Scientist: The target is a putative regulatory protein of the ArsR family, or possibly one domain of it: MSMKDAVFSRDPDDVRAEPAPDLRPVEGPEADEDLARLAKALGHPTRVMILRRVRVRDGCTCTELVGELGLAQSTVSEHLRVLREAGLVHASEGEAPRNPYRADVHRLRRLKALVGSL

The starting binder is an antibody Fv: VH: EVQLVQSGAEVKKPGESLKISCKGSGYSFKHYNIGWVRQMPGKGLEWMGDIDPSNSKIYYSEKFKVQVTISADKSISTAYLQWSSLKASDTAMYYCARITTYMPPLLDYWGQGTLVTVSS VL: DIVMTQTPLSLSVTPGQPASISCRSSQSLVDDDGIDGLHWYLQKPGQSPQLLIYEASYRYEGVPDRFSGSGSGTDFTLKISRVEAEDVGVYYCMQALERPLTFGQGTKVEIK

A model of the two together, with the target as the first chain:
Amino acid sequence: MSMKDAVFSRDPDDVRAEPAPDLRPVEGPEADEDLARLAKALGHPTRVMILRRVRVRDGCTCTELVGELGLAQSTVSEHLRVLREAGLVHASEGEAPRNPYRADVHRLRRLKALVGSL
Amino acid sequence: EVQLVQSGAEVKKPGESLKISCKGSGYSFKHYNIGWVRQMPGKGLEWMGDIDPSNSKIYYSEKFKVQVTISADKSISTAYLQWSSLKASDTAMYYCARITTYMPPLLDYWGQGTLVTVSS
Amino acid sequence: DIVMTQTPLSLSVTPGQPASISCRSSQSLVDDDGIDGLHWYLQKPGQSPQLLIYEASYRYEGVPDRFSGSGSGTDFTLKISRVEAEDVGVYYCMQALERPLTFGQGTKVEIK
Repeated sequence: MSMKDAVFSRDPDDVRAEPAPDLRPVEGPEADEDLARLAKALGHPTRVMILRRVRVRDGCTCTELVGELGLAQSTVSEHLRVLREAGLVHASEGEAPRNPYRADVHRLRRLKALVGSL
Repeated sequence: EVQLVQSGAEVKKPGESLKISCKGSGYSFKHYNIGWVRQMPGKGLEWMGDIDPSNSKIYYSEKFKVQVTISADKSISTAYLQWSSLKASDTAMYYCARITTYMPPLLDYWGQGTLVTVSS
Repeated sequence: DIVMTQTPLSLSVTPGQPASISCRSSQSLVDDDGIDGLHWYLQKPGQSPQLLIYEASYRYEGVPDRFSGSGSGTDFTLKISRVEAEDVGVYYCMQALERPLTFGQGTKVEIK
């Protein structure tokens, strides 16, 4: 058995290891509820800033965001929770505030499609 | 349920025109592209082009750009593939497919195929 | 145009045994978001193609878990852990990074 195969199958930068992309329709009552949930999660300028940083630097931590934004840890942690509950970011293994976050690029693409169907 | 139903098999002579159709149902037709894929007898799959029914934007493969016309009528949820002058080399199976475009283009539902035979 | 190369072109498998199909692209299929634009389709005898795997590694709804996709960039693999009679057909990889969308040559899988 190659040690190379075992190591590479758990690469944390592998976006394919995340939940399957959402192929549900972009119109209808379920889509409208999904769009509303996503829009509400982005309805704060700090959360938009956080999402931009997490999207660019895969593996960004709450601790790093605190340092960069100059906000309290509890404030940044709450913003990350709101984004995470909407499915826009995912936390890797570890304990807050040190666990790394990554953006869900499929969830972002679904948001673009949902807005585009208006 | 999503369905793409294509028009029936065609037997034609070189030089004749032809328009085949692909009717979508069970989904919002205007929100997905429709692509056309050729499969020559015993050969693999070739993407010919696709159309966005909402705005009629068309992407053509350069190989097929001057040989066929792709169109759609969203009022009847139908896409078309059309030749003005068929050649014997156009003998093939032609599939339509629905394309999800908010991700790398994904042909998630396919029509049953239309066999076009062109012979003298 | 991005050239897709499949190997092998033909594969004869004893029922219950694994099968592996390789697909190589002439350039990286990773887009600006880090997504591999690589899909796998199966065309069973006399049927239209059907989607199996999208974005290199995600199984489409209803596809059995004996099918798996892996790889990134330029090298991709489709594996069938235990081949069954219903898996007979031609398997195609397709790149969806840019138009023209291009398919591999196909790999014919047969049961012996």

Where does it sit?

Colleague: Against the target's loop from Pro19 to Glu27 and a helical surface that includes Val105, His106, Arg109 and Ala113. Numbering is sequential along each chain. The structures are computed, so every binding effect is a prediction rather than a measurement.

Scientist: With light-chain D31E, does the binder become less sticky toward the target?

Colleague: Yes, it is predicted to be less sticky. Asp31 in CDR-L1 forms a salt bridge with target Arg109. Glutamate keeps the charge and adds a methylene, so reach may matter, but the variant has no reliable pose to confirm that.

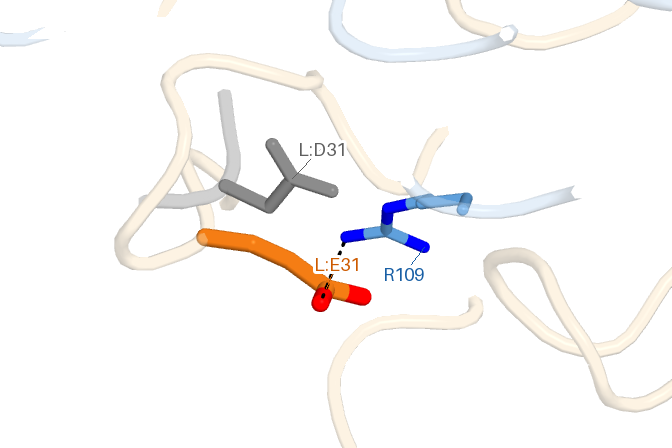
Light-chain D31E beside target Arg109, with the old side chain gray, the new one orange and target residues blue. Each close-up shows one of several predicted models, with close polar atoms joined by dashes; the description keeps to bonds found in a majority of the models.

Scientist: Is the interaction likely to be reinforced by light-chain Y58L?

Colleague: No, the prediction is that it weakens. Tyr58 in CDR-L2 rests against target Ala20, Pro21 and His106. Aromatic rings often stack well on proline, and leucine may miss that fit, though its placement is uncertain.

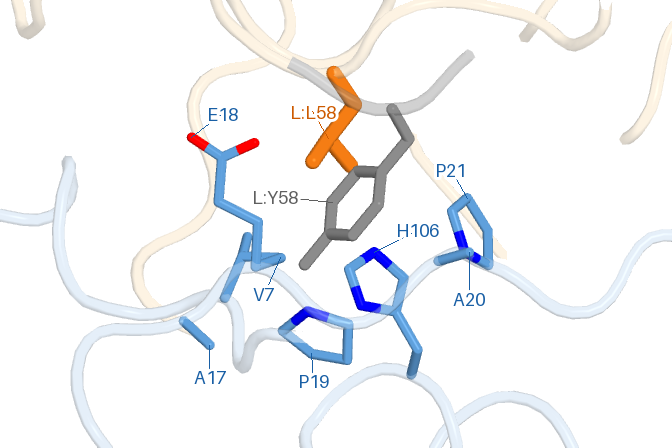
Light-chain Y58L near target Ala20, Pro21 and His106.

Scientist: What's the effect of light-chain Y58A on binding?

Colleague: Negative, as modelled. No dependable pose emerges, but a methyl group presumably cannot cover the surface that tyrosine does.

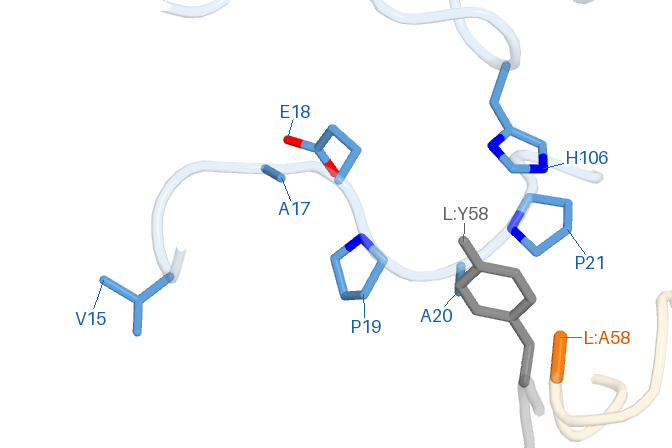
Light-chain Y58A with target Ala17 through Pro21 and His106.

Scientist: Can the light-chain Y58N variant out-bind the running best?

Colleague: No, it is predicted to fall short. Its contacts are unresolved too. Asparagine can hydrogen-bond, but polarity seems a poor substitute for the ring.

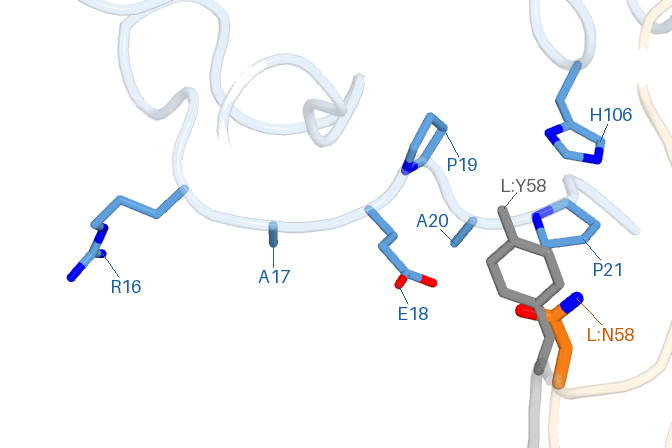
Light-chain Y58N with target Arg16 through Pro21 and His106.

Scientist: Consider light-chain E55Y. Does it raise, lower or preserve binding?

Colleague: It lowers predicted binding. Glu55 in CDR-L2 lies against target His106 and hydrogen-bonds to it. Tyrosine removes the charge and adds bulk. Either could be responsible, and the variant cannot be placed with confidence.

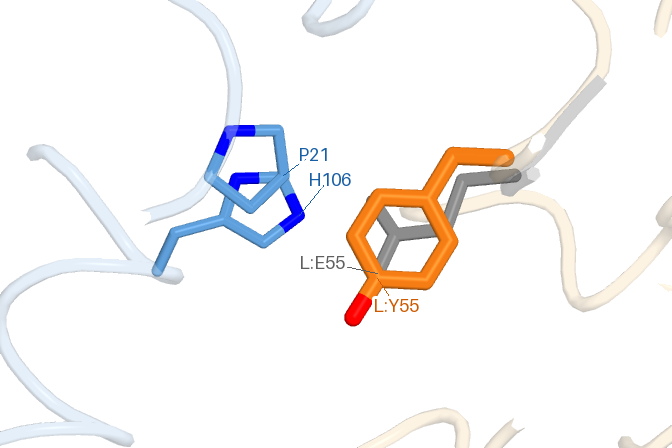
Light-chain E55Y laid onto the earlier design's pose, near target Pro21 and His106.

Scientist: Rate heavy-chain T100I: helps, hurts or neutral?

Colleague: It helps predicted binding and becomes the running best. Thr100 in CDR-H3 has no lasting target contact, whereas isoleucine meets target Leu23, plausibly burying more nonpolar surface. The pose also shifts: light-chain Tyr54 gains a hydrogen bond to the backbone of target Pro21, while light-chain Tyr58 leaves target His106.

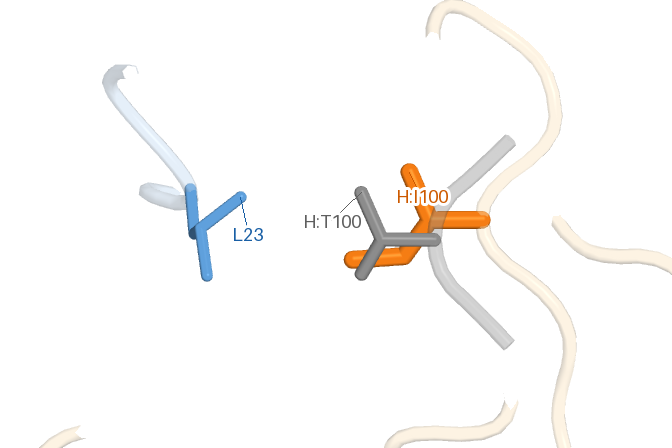
Heavy-chain T100I beside target Leu23.

Scientist: Does light-chain Y58H make that design less sticky?

Colleague: Yes, according to the prediction. Histidine keeps tyrosine's contacts with target Ala20 and Pro21, but the backbone hydrogen bond from light-chain Tyr54 disappears. The smaller ring may support the surrounding arrangement less well.

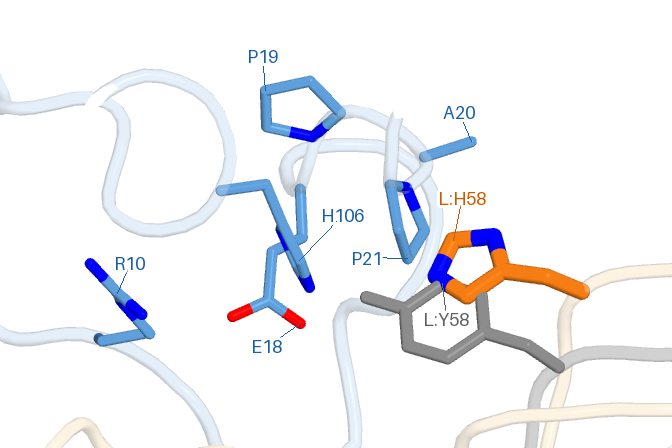
Light-chain Y58H near target Ala20, Pro21 and His106.

Scientist: Is heavy-chain Y102W likely to reinforce the interaction?

Colleague: Yes, it is expected to, and the change carries forward. Tyr102 in CDR-H3 touches target Val26 and Ala113. Tryptophan gives up Ala113 but lies along target Arg24, Pro25 and Val26, hydrogen-bonding to the Arg24 backbone. Its broad indole ring and NH donor appear to suit a loop with accessible backbone.

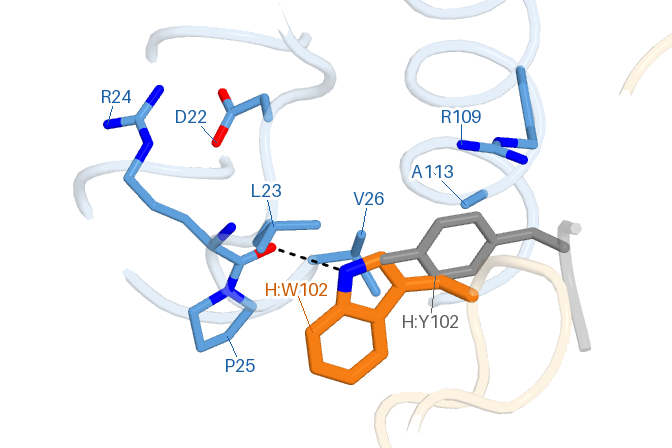
Heavy-chain Y102W with target Asp22 through Val26, Arg109 and Ala113.

Scientist: What does light-chain E55W do to binding?

Colleague: Negative, and the predicted loss is large. In the running best, Glu55 hydrogen-bonds to target His106 and forms a salt bridge with target Arg109. Tryptophan trades those for packing against target Pro21 and His106 in a shifted pose. Light-chain Tyr58 gains a hydrogen bond to that histidine, apparently too little to replace the acid.

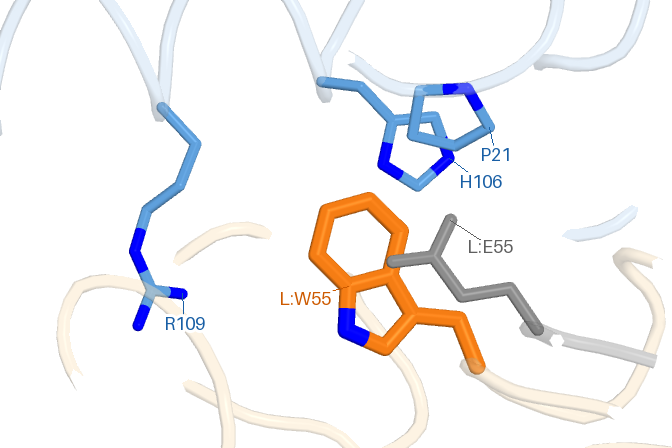
Light-chain E55W near target Pro21, His106 and Arg109.

Scientist: Can heavy-chain I99V out-bind the running best?

Colleague: No, its computed binding falls far short. Neither residue at this CDR-H3 position steadily touches the target, so contacts don't explain the result. The pose shifts, suggesting that isoleucine may help shape the binder's loop.

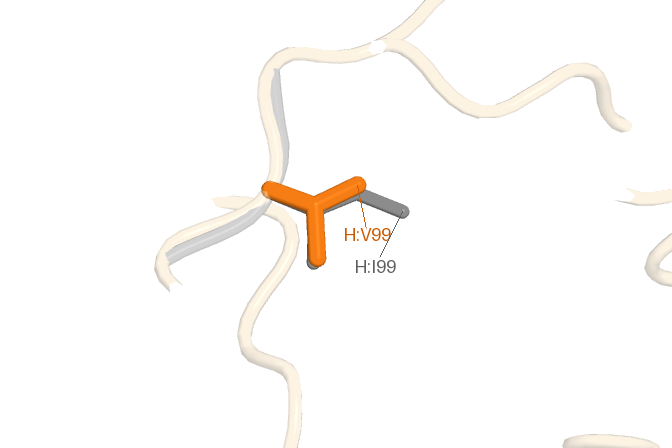
Heavy-chain I99V, with the old binder laid onto the new pose and no target residue close enough to draw.

Scientist: Consider light-chain Y58L on the present running best. Is binding raised, lowered or preserved?

Colleague: Sharply lowered, in the prediction. Tyr58 here contacts target Ala20, Pro21 and His106, and leucine again yields no trustworthy pose. The heavy-chain changes do not seem to make this ring dispensable.

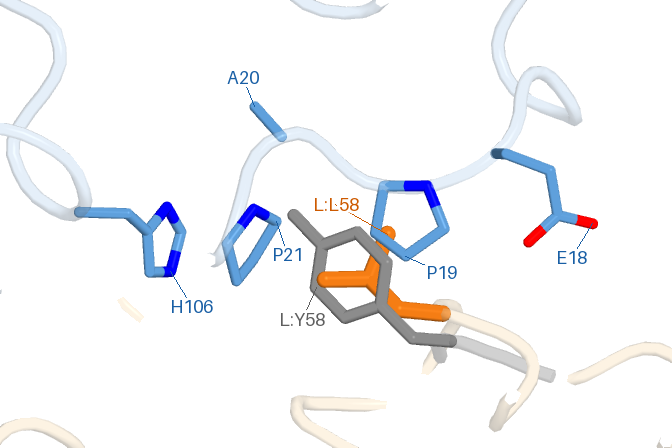
Light-chain Y58L with target Glu18 through Pro21 and His106.

Scientist: How would you rate light-chain I35D: helps, hurts or neutral?

Colleague: It hurts predicted binding badly. Ile35 in CDR-L1 nestles against target Val105, His106 and Arg109. Aspartate still touches His106, adds a hydrogen bond to it and forms a salt bridge with Arg109, but loses Val105. The pose shifts, heavy-chain Met103 reaches target Arg109, and light-chain Glu55 loses its hydrogen bond to target His106. The new polar contacts probably cannot repay the lost nonpolar packing and the cost of taking a charge out of water.

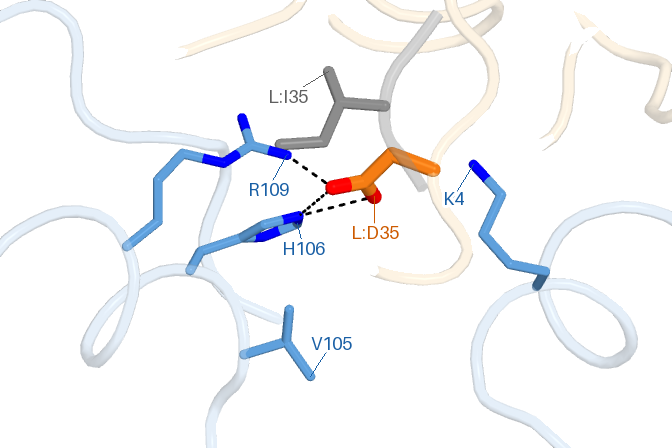
Light-chain I35D near target Val105, His106 and Arg109.

Scientist: With heavy-chain M103I, is the binder less sticky?

Colleague: Yes, less sticky as modelled. Met103 in CDR-H3 presses against target Leu23, while isoleucine only grazes target Leu23 and Arg109. Methionine's longer, flexible chain may reach where a branched one cannot.

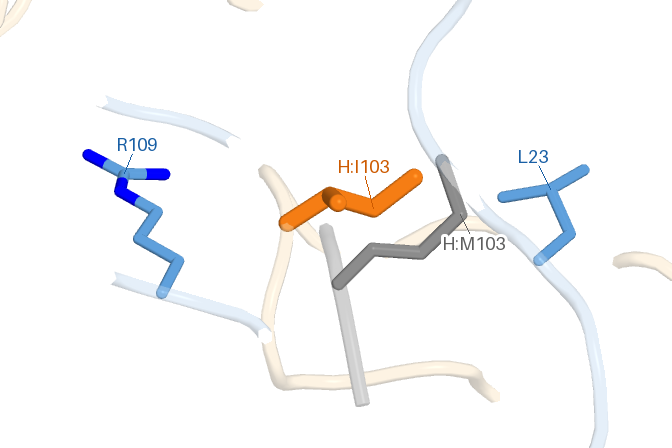
Heavy-chain M103I near target Leu23 and Arg109.

Scientist: Would heavy-chain S54K reinforce the interaction?

Colleague: Yes, that is the prediction, and it becomes the running best. Ser54 in CDR-H2 makes no consistent target contact. Lysine has the length and positive charge to form a salt bridge with target Glu27, which likely explains the gain.

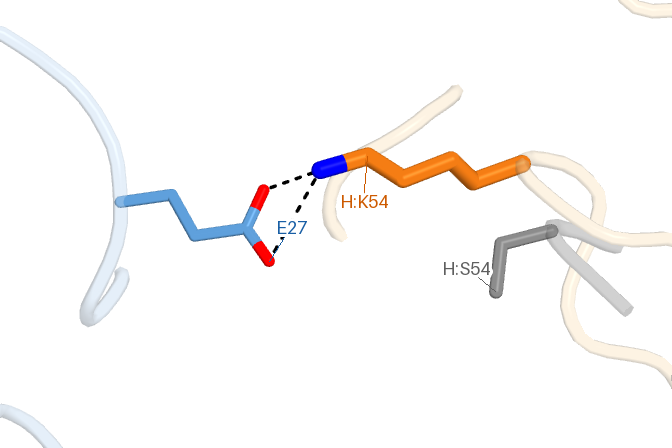
Heavy-chain S54K beside target Glu27.

Scientist: And the effect of heavy-chain I100L?

Colleague: Neutral, with about the same predicted binding. Both side chains contact target Leu23, suggesting that either nonpolar shape serves. Heavy-chain Trp102 does lose a hydrogen bond that it makes to the Leu23 backbone in the running best. Isoleucine stays.

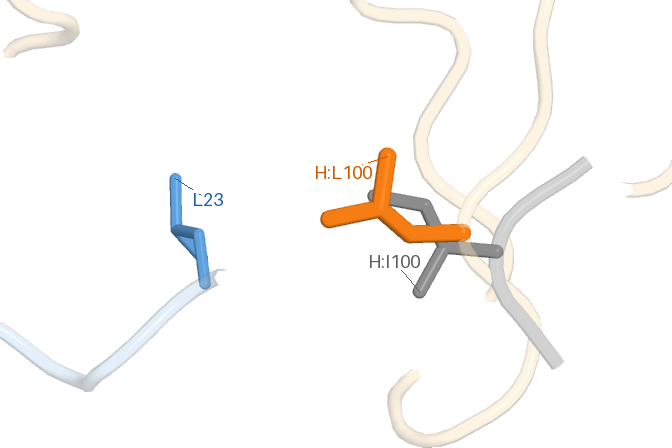
Heavy-chain I100L beside target Leu23.

Scientist: Can the heavy-chain W102L variant out-bind the running best?

Colleague: No, it is expected to bind far less well. Trp102 spans target Leu23 through Val26 and hydrogen-bonds to the backbones of Leu23 and Arg24. Leucine, with no side-chain donor, keeps only Val26. Heavy-chain Tyr32 also loses target Pro25, and light-chain Tyr60 loses target Leu23. A salt bridge gained between light-chain Asp31 and target Arg109 apparently cannot compensate.

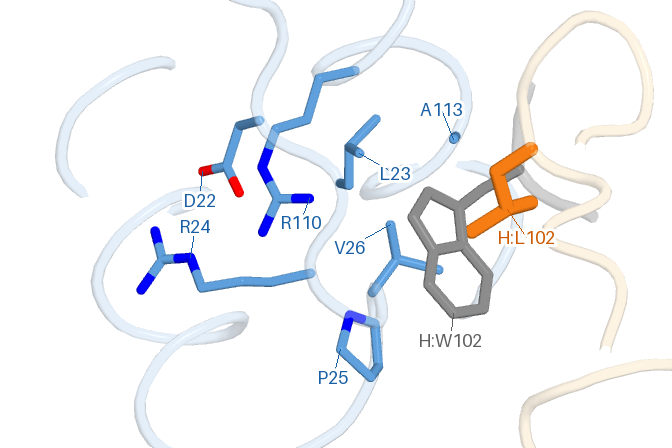
Heavy-chain W102L with target Asp22 through Val26, Arg110 and Ala113.

Scientist: Which design is best overall?

Colleague: The one carrying heavy-chain T100I, Y102W and S54K, with the light chain unchanged. It is predicted to bind far better than the start, through a confidently modelled interface. Its sequence is: VH: EVQLVQSGAEVKKPGESLKISCKGSGYSFKHYNIGWVRQMPGKGLEWMGDIDPKNSKIYYSEKFKVQVTISADKSISTAYLQWSSLKASDTAMYYCARIITWMPPLLDYWGQGTLVTVSS VL: DIVMTQTPLSLSVTPGQPASISCRSSQSLVDDDGIDGLHWYLQKPGQSPQLLIYEASYRYEGVPDRFSGSGSGTDFTLKISRVEAEDVGVYYCMQALERPLTFGQGTKVEIK

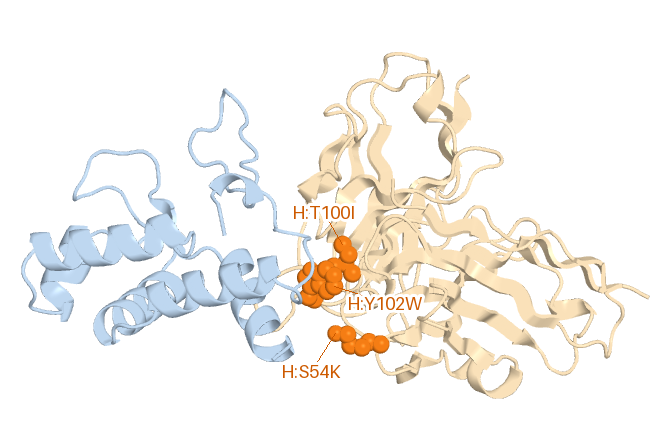
The whole final complex, with the target pale blue, the binder pale orange and side chains that differ from the start as orange spheres.

Scientist: So what does this target want from a binder?

Colleague: Along the target's loop, the predictions favor nonpolar cover for Leu23, from isoleucine or leucine at heavy-chain 100 and methionine at heavy-chain 103. They favor tryptophan at heavy-chain 102 for broad packing and backbone hydrogen bonds, lysine at heavy-chain 54 opposite target Glu27, and tyrosine at light-chain 58 against target Ala20 and Pro21. At the target's helical surface, they favor nonpolar isoleucine at light-chain 35, with glutamate at light-chain 55 pairing with target His106 and Arg109.

They argue against shrinking those aromatics, putting a bulky ring at light-chain 55, or placing an acid at light-chain 35 just because an arginine is near. Even conservative changes, such as lengthening light-chain Asp31 or trimming heavy-chain Ile99, can cost predicted binding.